Scientist: The target is an SH3 domain-containing protein from Micrococcales: MAIEQVPLREQAHSLGPAQYGTPVHQAAEPLPVSAWIHTRTGHHHVVGVAVAWTSKAARIRYTDDHGREGYAWVWANAVTRR

The starting antibody Fv, with heavy (HC) and light (LC) chains each numbered sequentially, is: VH: QVQLVQSGAEVKKPGSSVKVSCKASGGTLSDHFISWVRQAPGQGLEWMGWIIPADGYPNYAQKFQGRVIITADESSNTAYMELNSLKSEDTAVYYCAKEEHGFDPSSGSLPQRLKVIWGQGTMVTVSS VL: DIVLTQTPLSLPVSLGDQASISCRSSQSLELNGDETQLHWYLQKPGQSPKLLIYKVSNRASGVPDRFSGSGSGTDFTLKISRVEAEDLGVYFCSQRLSPSQVTFGAGTKLELK

The predicted pose of the binder on its target:
Amino acid sequence: MAIEQVPLREQAHSLGPAQYGTPVHQAAEPLPVSAWIHTRTGHHHVVGVAVAWTSKAARIRYTDDHGREGYAWVWANAVTRR
Amino acid sequence: QVQLVQSGAEVKKPGSSVKVSCKASGGTLSDHFISWVRQAPGQGLEWMGWIIPADGYPNYAQKFQGRVIITADESSNTAYMELNSLKSEDTAVYYCAKEEHGFDPSSGSLPQRLKVIWGQGTMVTVSS
Amino acid sequence: DIVLTQTPLSLPVSLGDQASISCRSSQSLELNGDETQLHWYLQKPGQSPKLLIYKVSNRASGVPDRFSGSGSGTDFTLKISRVEAEDLGVYFCSQRLSPSQVTFGAGTKLELK
């Protein structure tokens, strides 16, 4: 008898403060975006919201394929506004 | 106004390496996306990879993974592309391009303007 | 890789003509209602490419309003309402569905008859 299991959560690579820089704009209202995040298994396209950004990066609150919430700072070229 | 000036033309033998430089003036490379694109004679454009100099970690096209090294030196405001194990098929003009993806932290919304500035190109000829 | 097929490869025109260039993608460039990362460049002889249109229909700074872009999914079009001599050159479409997977069309040469 086989039982399917939900995979363990993979940690998304998130930029640190030295990378994403300043000034940081905190979103008054989270803005709908899609983004490419990077985990140890590769690149993943996720749907979520931008909650903060700088001139070159954004902090994304997203939902993984199993409905779990995550956060990551990603570069601006990985972000598309919905 | 930002300008990107690339190093001069090079003639190389098969099996050798080339390192092309891309220096910015009138602005900084540090917080911007620097892409490398090549164009073989009479052919289209081929993307090689990109780097953000402040980050220091390049992203490569799969075709070039293992042969290309993209780096940057923030203190000299210069990006570099090195291509190893050269073949005659690598004869091309190599371009750097600065890409701005339109984030403005003073905005109450997330602007999405794209701006791209290209270097003048560097001809690399690989011949026996 | 995503293949972009441009038609025609050569487009002879007279000055003042309307011109239309097609770019077709091997797979949809739409992801969950995202703005489509399909761009157009112009490369004049002996020059570097210049961004003309980004995200299907947005003109880059300094691009005249005679240039317009349209399309969705797999099919995209660049139009020039009245061709001028400065518009001659090779037009490339490009796509960036993912920031690590960028490809270009083979180009369309806009040239005088």

Every structure and outcome here is a computed prediction, not a laboratory measurement.

HC Ser107 grazes target His25 and Trp53, and LC Pro99 rests against target Trp36, Asn77 and Ala78. If we make HC p.Ser107Tyr and LC p.Pro99Arg, do we lose affinity?

Colleague: Yes, predicted affinity falls sharply, and no reliable pose emerges. Either larger side chain might crowd the interface.

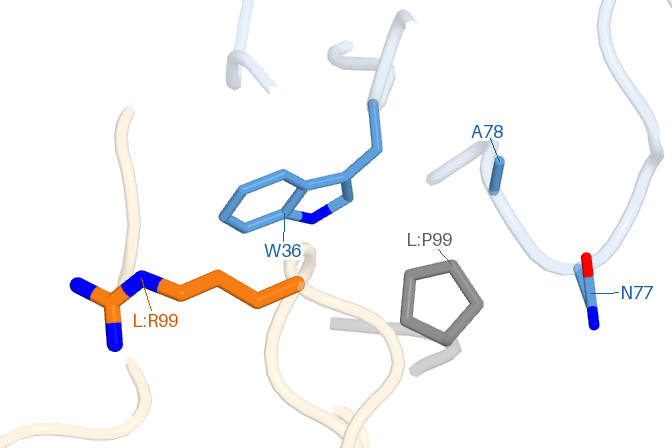
LC p.Pro99Arg overlaid on the earlier pose, old side chain gray, new orange, and target Trp36, Asn77 and Ala78 blue. Dashes in these pictures mark polar contacts in a single prediction; the description keeps to bonds found in a majority of the models.

Scientist: LC Asp34, in CDR-L1, hydrogen-bonds to target Ser34 and His45 and touches Thr80. Does the p.Asp34Ala variant outperform the baseline?

Colleague: No, they are predicted to perform alike, so Asp stays. Alanine touches target Thr80 and Arg82 without those hydrogen bonds, suggesting they are dispensable.

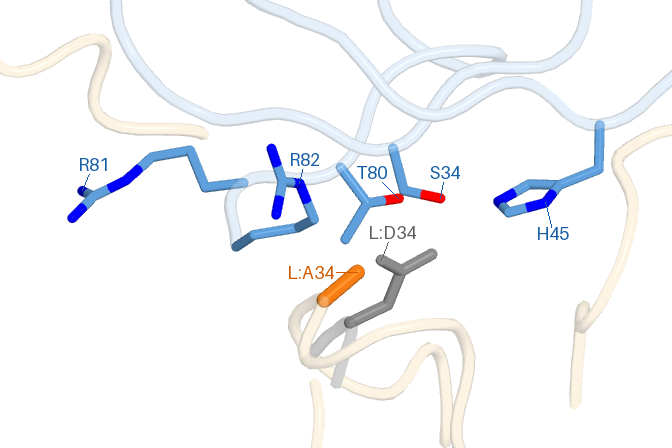
LC p.Asp34Ala with target Ser34, His45, Thr80 and Arg82.

Scientist: HC Asp31, in CDR-H1, forms a salt bridge with target Lys56. Can p.Asp31Phe out-bind the baseline?

Colleague: No, it falls short in the prediction. Phenylalanine meets target Trp75 instead, which probably cannot repay the lost charge pairing.

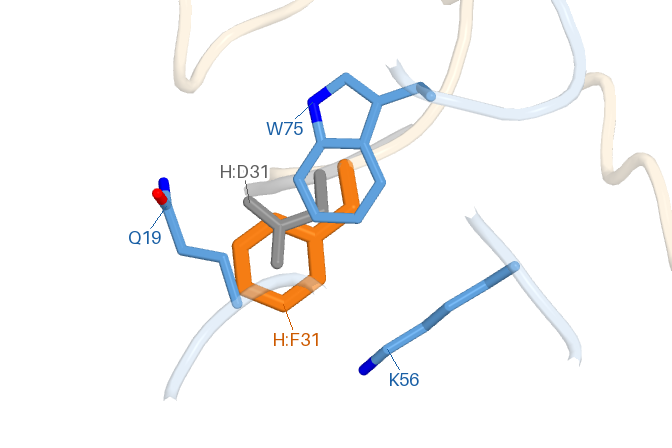
HC p.Asp31Phe overlaid in the new pose, with target Gln19, Lys56 and Trp75.

Scientist: HC Pro105, in CDR-H3, contacts target Pro23, Thr54 and Ser55, and its backbone hydrogen-bonds to His25. How does p.Pro105Ile look for binding?

Colleague: Unremarkable, with predicted binding unchanged, so Pro stays. Isoleucine trades those contacts for target Trp53, perhaps an even exchange.

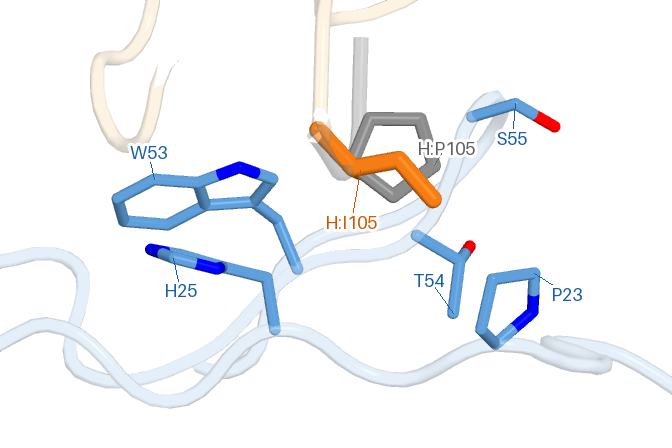
HC p.Pro105Ile with target Pro23, His25, Trp53, Thr54 and Ser55.

Scientist: HC Gln112 lies against target Arg81, and LC Leu31 against target His45. Do HC p.Gln112Pro and LC p.Leu31Tyr weaken the interaction?

Colleague: Yes, they greatly weaken the modelled interaction, leaving no dependable pose. Proline might distort CDR-H3, or tyrosine might be too bulky.

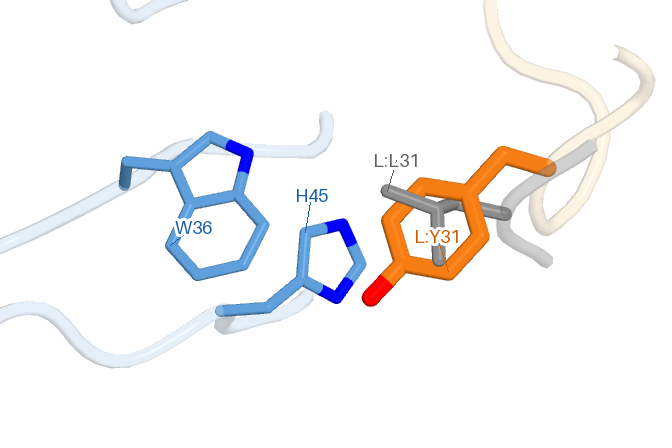
LC p.Leu31Tyr with target Trp36 and His45.

Scientist: HC Gly108 brushes target His25 and Trp53, while LC Ser98 touches target Trp36. If we make HC p.Gly108Ser and LC p.Ser98Thr, do we lose affinity?

Colleague: Yes, computed affinity falls. The new serine makes no lasting contact, threonine keeps target Trp36, and LC Glu35 gains target Thr80. These contacts don't explain the decline.

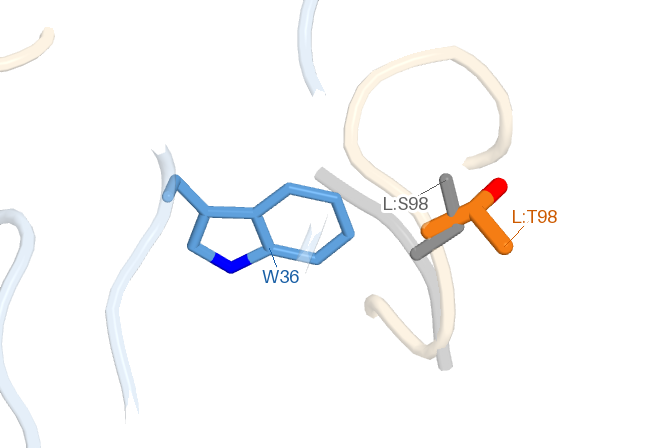
LC p.Ser98Thr overlaid in the new pose, with target Trp36.

Scientist: Nearby in CDR-L3, LC Ser100 has no consistent target contact. Does combining LC p.Ser98Thr with p.Ser100Pro outperform the baseline?

Colleague: No, it is predicted to underperform, and its placement is uncertain. Threonine appears in both weaker variants, making it suspect, but proline could also strain the loop.

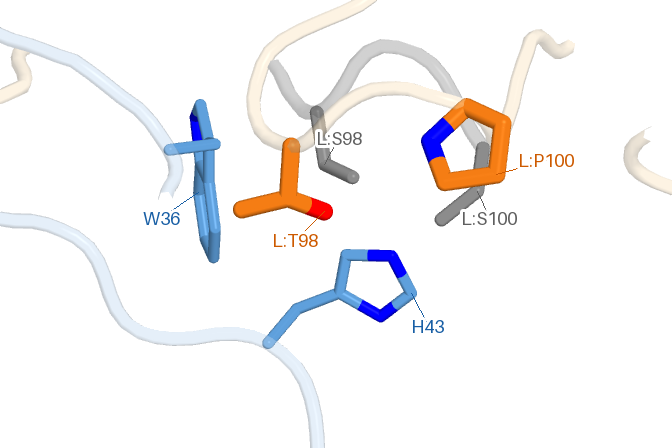
LC p.Ser98Thr and p.Ser100Pro overlaid on the earlier pose, with target Trp36 and His43.

Scientist: HC Phe33 sits against target Trp75, Ala76 and Asn77. Can HC p.Phe33Gln, with LC p.Ser98His beside target Trp36, out-bind the baseline?

Colleague: Yes, it can in the prediction, and this becomes the baseline. Glutamine hydrogen-bonds to target Asn77, and histidine keeps Trp36. HC Asp55 and Asn59 gain hydrogen bonds to target Trp75 and His43, respectively. Better polar pairing may explain the gain, though neither change can be credited alone.

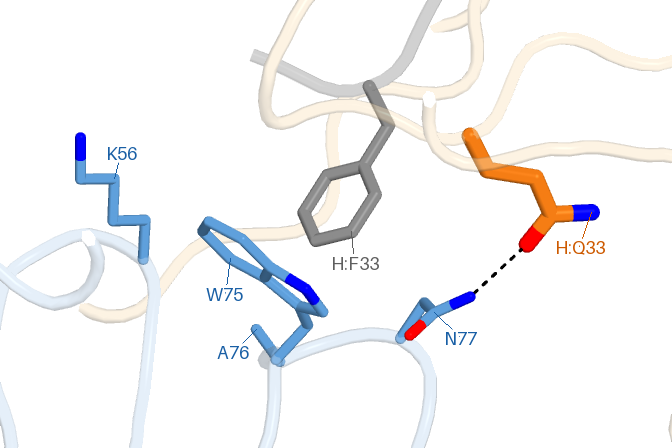
HC p.Phe33Gln with target Lys56, Trp75, Ala76 and Asn77.

Scientist: HC Gly108 now skims target His25, Leu31 and Trp53. How does p.Gly108Ile look for binding?

Colleague: Very poor; predicted binding deteriorates sharply. Its backbone hydrogen-bonds to target Arg81, but HC Asp55 loses its bond to target Trp75, and HC Phe103 loses target Lys56 and Ala57. The loop may need glycine's smallness or flexibility.

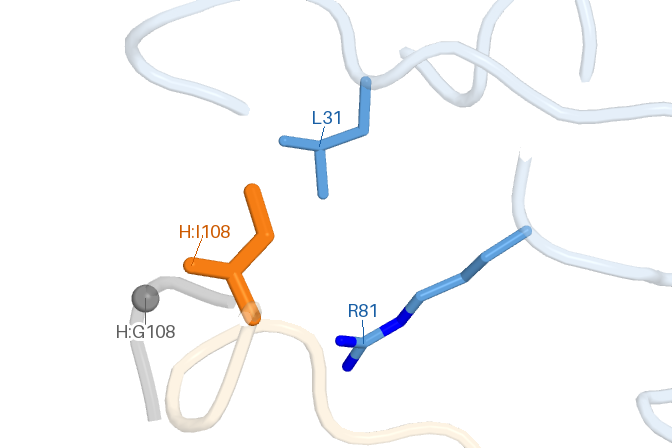
HC p.Gly108Ile overlaid in the new pose, with target Leu31 and Arg81.

Scientist: HC Ile52 touches target Trp75, and HC Pro105 meets target His25, Thr54 and Ser55. Do p.Ile52Pro and p.Pro105Arg weaken the interaction?

Colleague: Yes, the computed interaction is far weaker. The new proline keeps target Trp75 and arginine reaches Pro23 and Trp53. Despite gains elsewhere, HC Tyr57 loses target His38, and HC Asn59 its bond to target His43. Proline may reshape CDR-H2, though arginine could contribute.

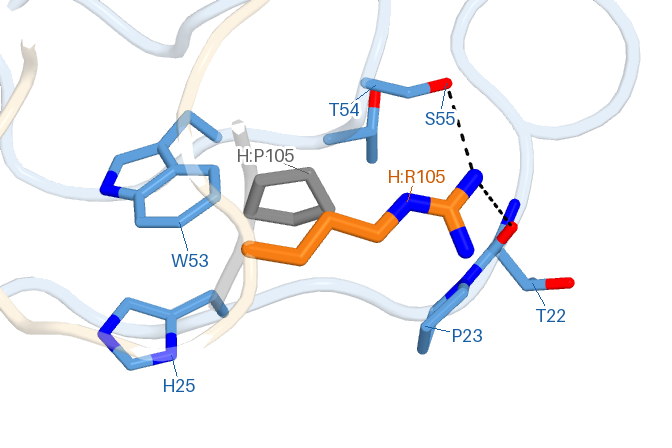
HC p.Pro105Arg with target Pro23, His25, Trp53, Thr54 and Ser55.

Scientist: HC Asp55 and Asn59 hydrogen-bond to target Trp75 and His43. If we make p.Asp55Tyr and p.Asn59Asp, do we lose affinity?

Colleague: Yes, expected affinity drops steeply, with no trustworthy pose. Added bulk and a relocated charge could disrupt those bonds.

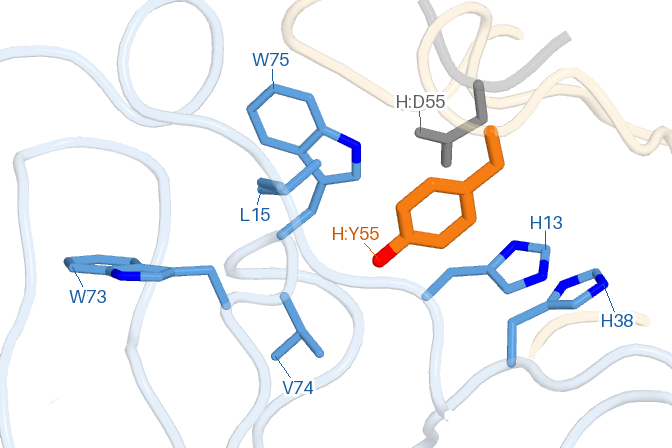
HC p.Asp55Tyr with target residues including His13, Leu15, His38 and Trp75.

Scientist: HC His101, in CDR-H3, rests on target Ala76 and Asn77. Does p.His101Gln outperform the baseline?

Colleague: No, it underperforms in predicted binding. Glutamine retains only target Asn77. LC His98 gains target His43, but LC hydrogen bonds to target Asn77, Thr80 and Arg81 disappear. The ring may help seat both chains.

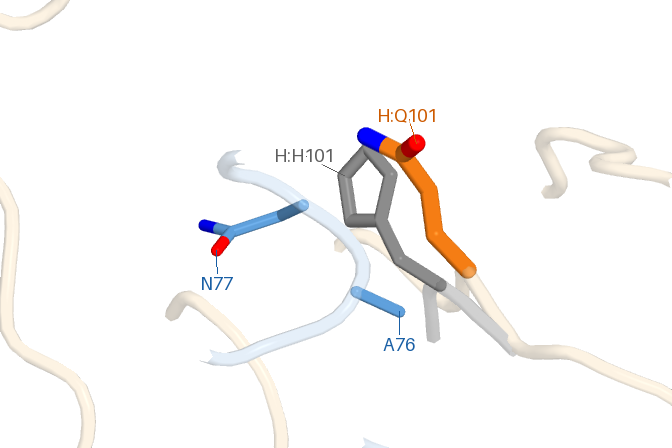
HC p.His101Gln with target Ala76 and Asn77.

Scientist: HC Leu110 leans on target Trp53 and Arg81. Can p.Leu110Val out-bind the baseline?

Colleague: No, it is predicted to fall short. Valine only grazes target Arg81 and is probably too short to reach Trp53.

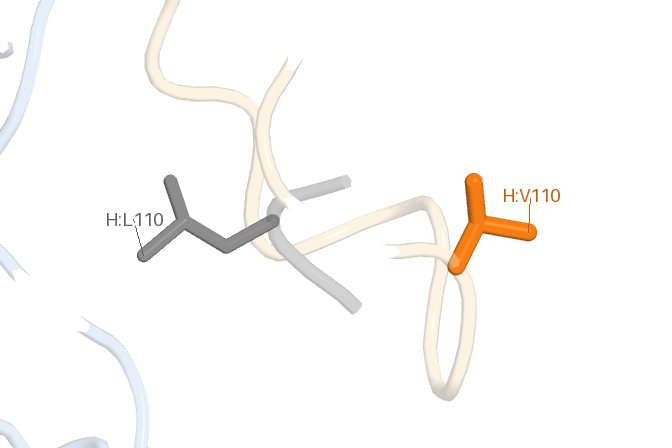
HC p.Leu110Val overlaid in the new pose, with no target residue close enough to draw.

Scientist: HC Gly102 lightly contacts target Ser55 and Ala76. How does p.Gly102Pro look for binding?

Colleague: Poor; modelled binding deteriorates. Proline finds no stable partner, and its CDR-H3 neighbours lose contacts with target Ser55 and Lys56, possibly because it restricts the backbone.

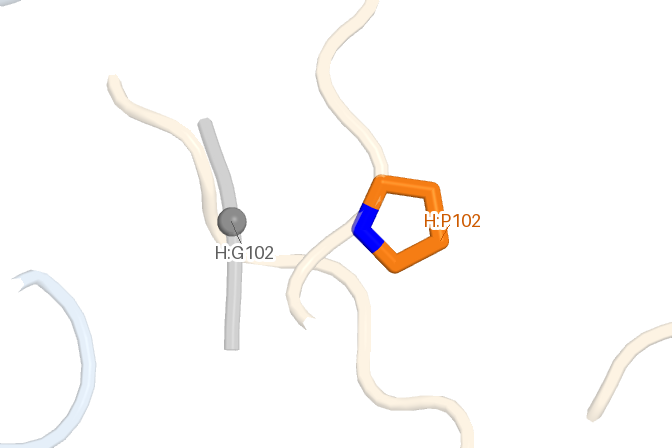
HC p.Gly102Pro overlaid in the new pose, with no target residue within drawing range.

Scientist: HC Gly108 skims target His25, Leu31 and Trp53, and LC Pro99 now touches target Trp36 and His43. Do HC p.Gly108Val and LC p.Pro99Arg weaken the interaction?

Colleague: Yes, they weaken the predicted interaction. Valine just brushes target Leu31. Arginine keeps proline's partners, adds target Ala78 and hydrogen-bonds to Asn77. Losing glycine's flexibility or proline's rigidity may outweigh those gains.

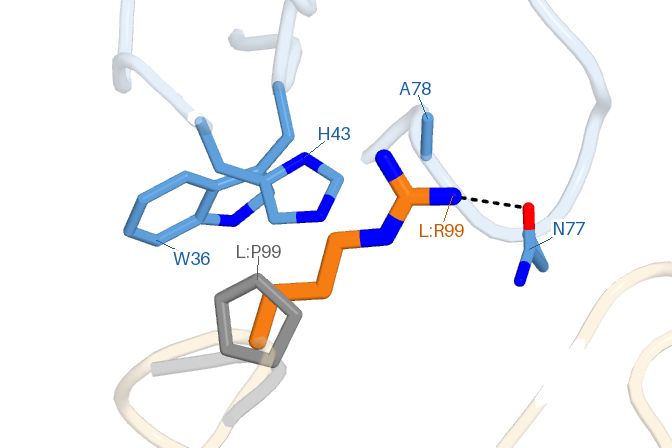
LC p.Pro99Arg with target Trp36, His43, Asn77 and Ala78.

Scientist: HC Phe103 nestles among target Trp53, Lys56, Ala57, Ala58, Ala76 and Val79, sharing a backbone hydrogen bond with Ser55. If we make p.Phe103Glu, do we lose affinity?

Colleague: No, we gain predicted affinity, and this becomes the baseline. Glutamate holds no steady contact itself. However, HC Pro111 now meets target Trp53, HC Ser107 hydrogen-bonds to target Arg81, and HC Ala54 touches target Trp75. Glutamate may favor solvent, letting CDR-H3 settle differently.

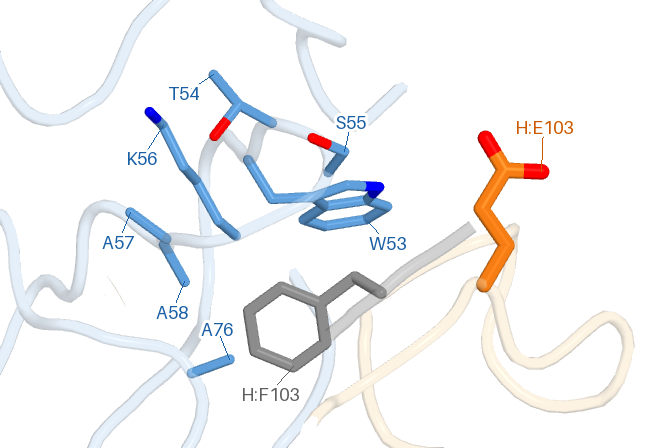
HC p.Phe103Glu with target Trp53, Ser55, Lys56, Ala57, Ala58 and Ala76.

Scientist: LC Pro99 still touches target Trp36 and His43. Does p.Pro99Ala outperform the baseline?

Colleague: No, it is computed to underperform. Alanine keeps target Trp36 but loses His43, suggesting that proline's ring supplies useful shape.

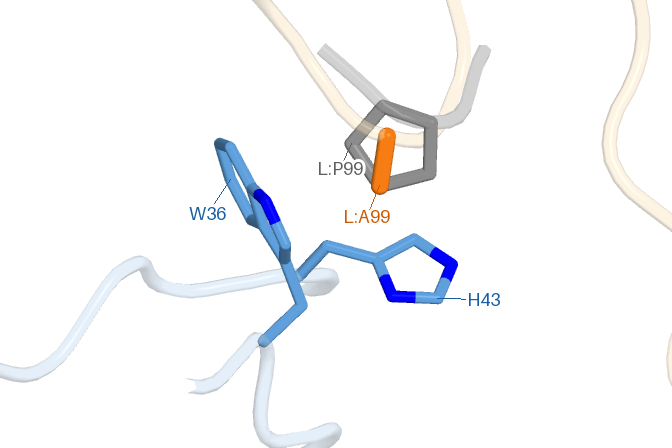
LC p.Pro99Ala with target Trp36 and His43.

Scientist: Which design is best overall?

Colleague: The one carrying HC p.Phe33Gln, HC p.Phe103Glu and LC p.Ser98His. It is predicted to bind far better than the start, with moderate confidence in its interface. Its sequence is: VH: QVQLVQSGAEVKKPGSSVKVSCKASGGTLSDHQISWVRQAPGQGLEWMGWIIPADGYPNYAQKFQGRVIITADESSNTAYMELNSLKSEDTAVYYCAKEEHGEDPSSGSLPQRLKVIWGQGTMVTVSS VL: DIVLTQTPLSLPVSLGDQASISCRSSQSLELNGDETQLHWYLQKPGQSPKLLIYKVSNRASGVPDRFSGSGSGTDFTLKISRVEAEDLGVYFCSQRLHPSQVTFGAGTKLELK

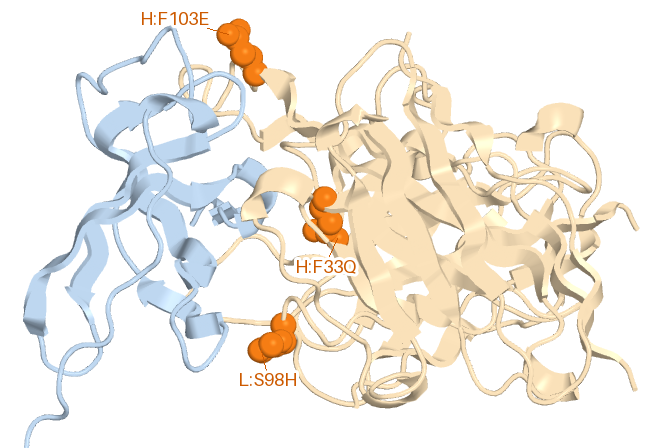
The final complex, target pale blue and binder pale orange, with changed side chains as orange spheres.

Scientist: What does this target want from a binder?

Colleague: The predictions favor polar partners around a few nonpolar contacts. Acidic HC Asp31 pairs with target Lys56, while HC Gln33, Asp55 and Asn59 hydrogen-bond to target Asn77, Trp75 and His43, respectively. Rings suit two patches: HC His101 against target Ala76 and Asn77, and LC His98 and Pro99 against target Trp36 and His43. Support for HC Gln33, Asp55, Asn59 and LC His98 comes only from paired changes.

In CDR-H3, they favor HC Leu110 and Pro111 covering target Trp53, glutamate over phenylalanine at HC 103, and glycine at HC 102 and 108. LC Asp34 and HC Pro105 each tolerate a nonpolar replacement in the starting design, without benefit. The predictions argue against replacing those glycines or LC Pro99, shortening HC Leu110, or trading the salt bridge for an aromatic contact.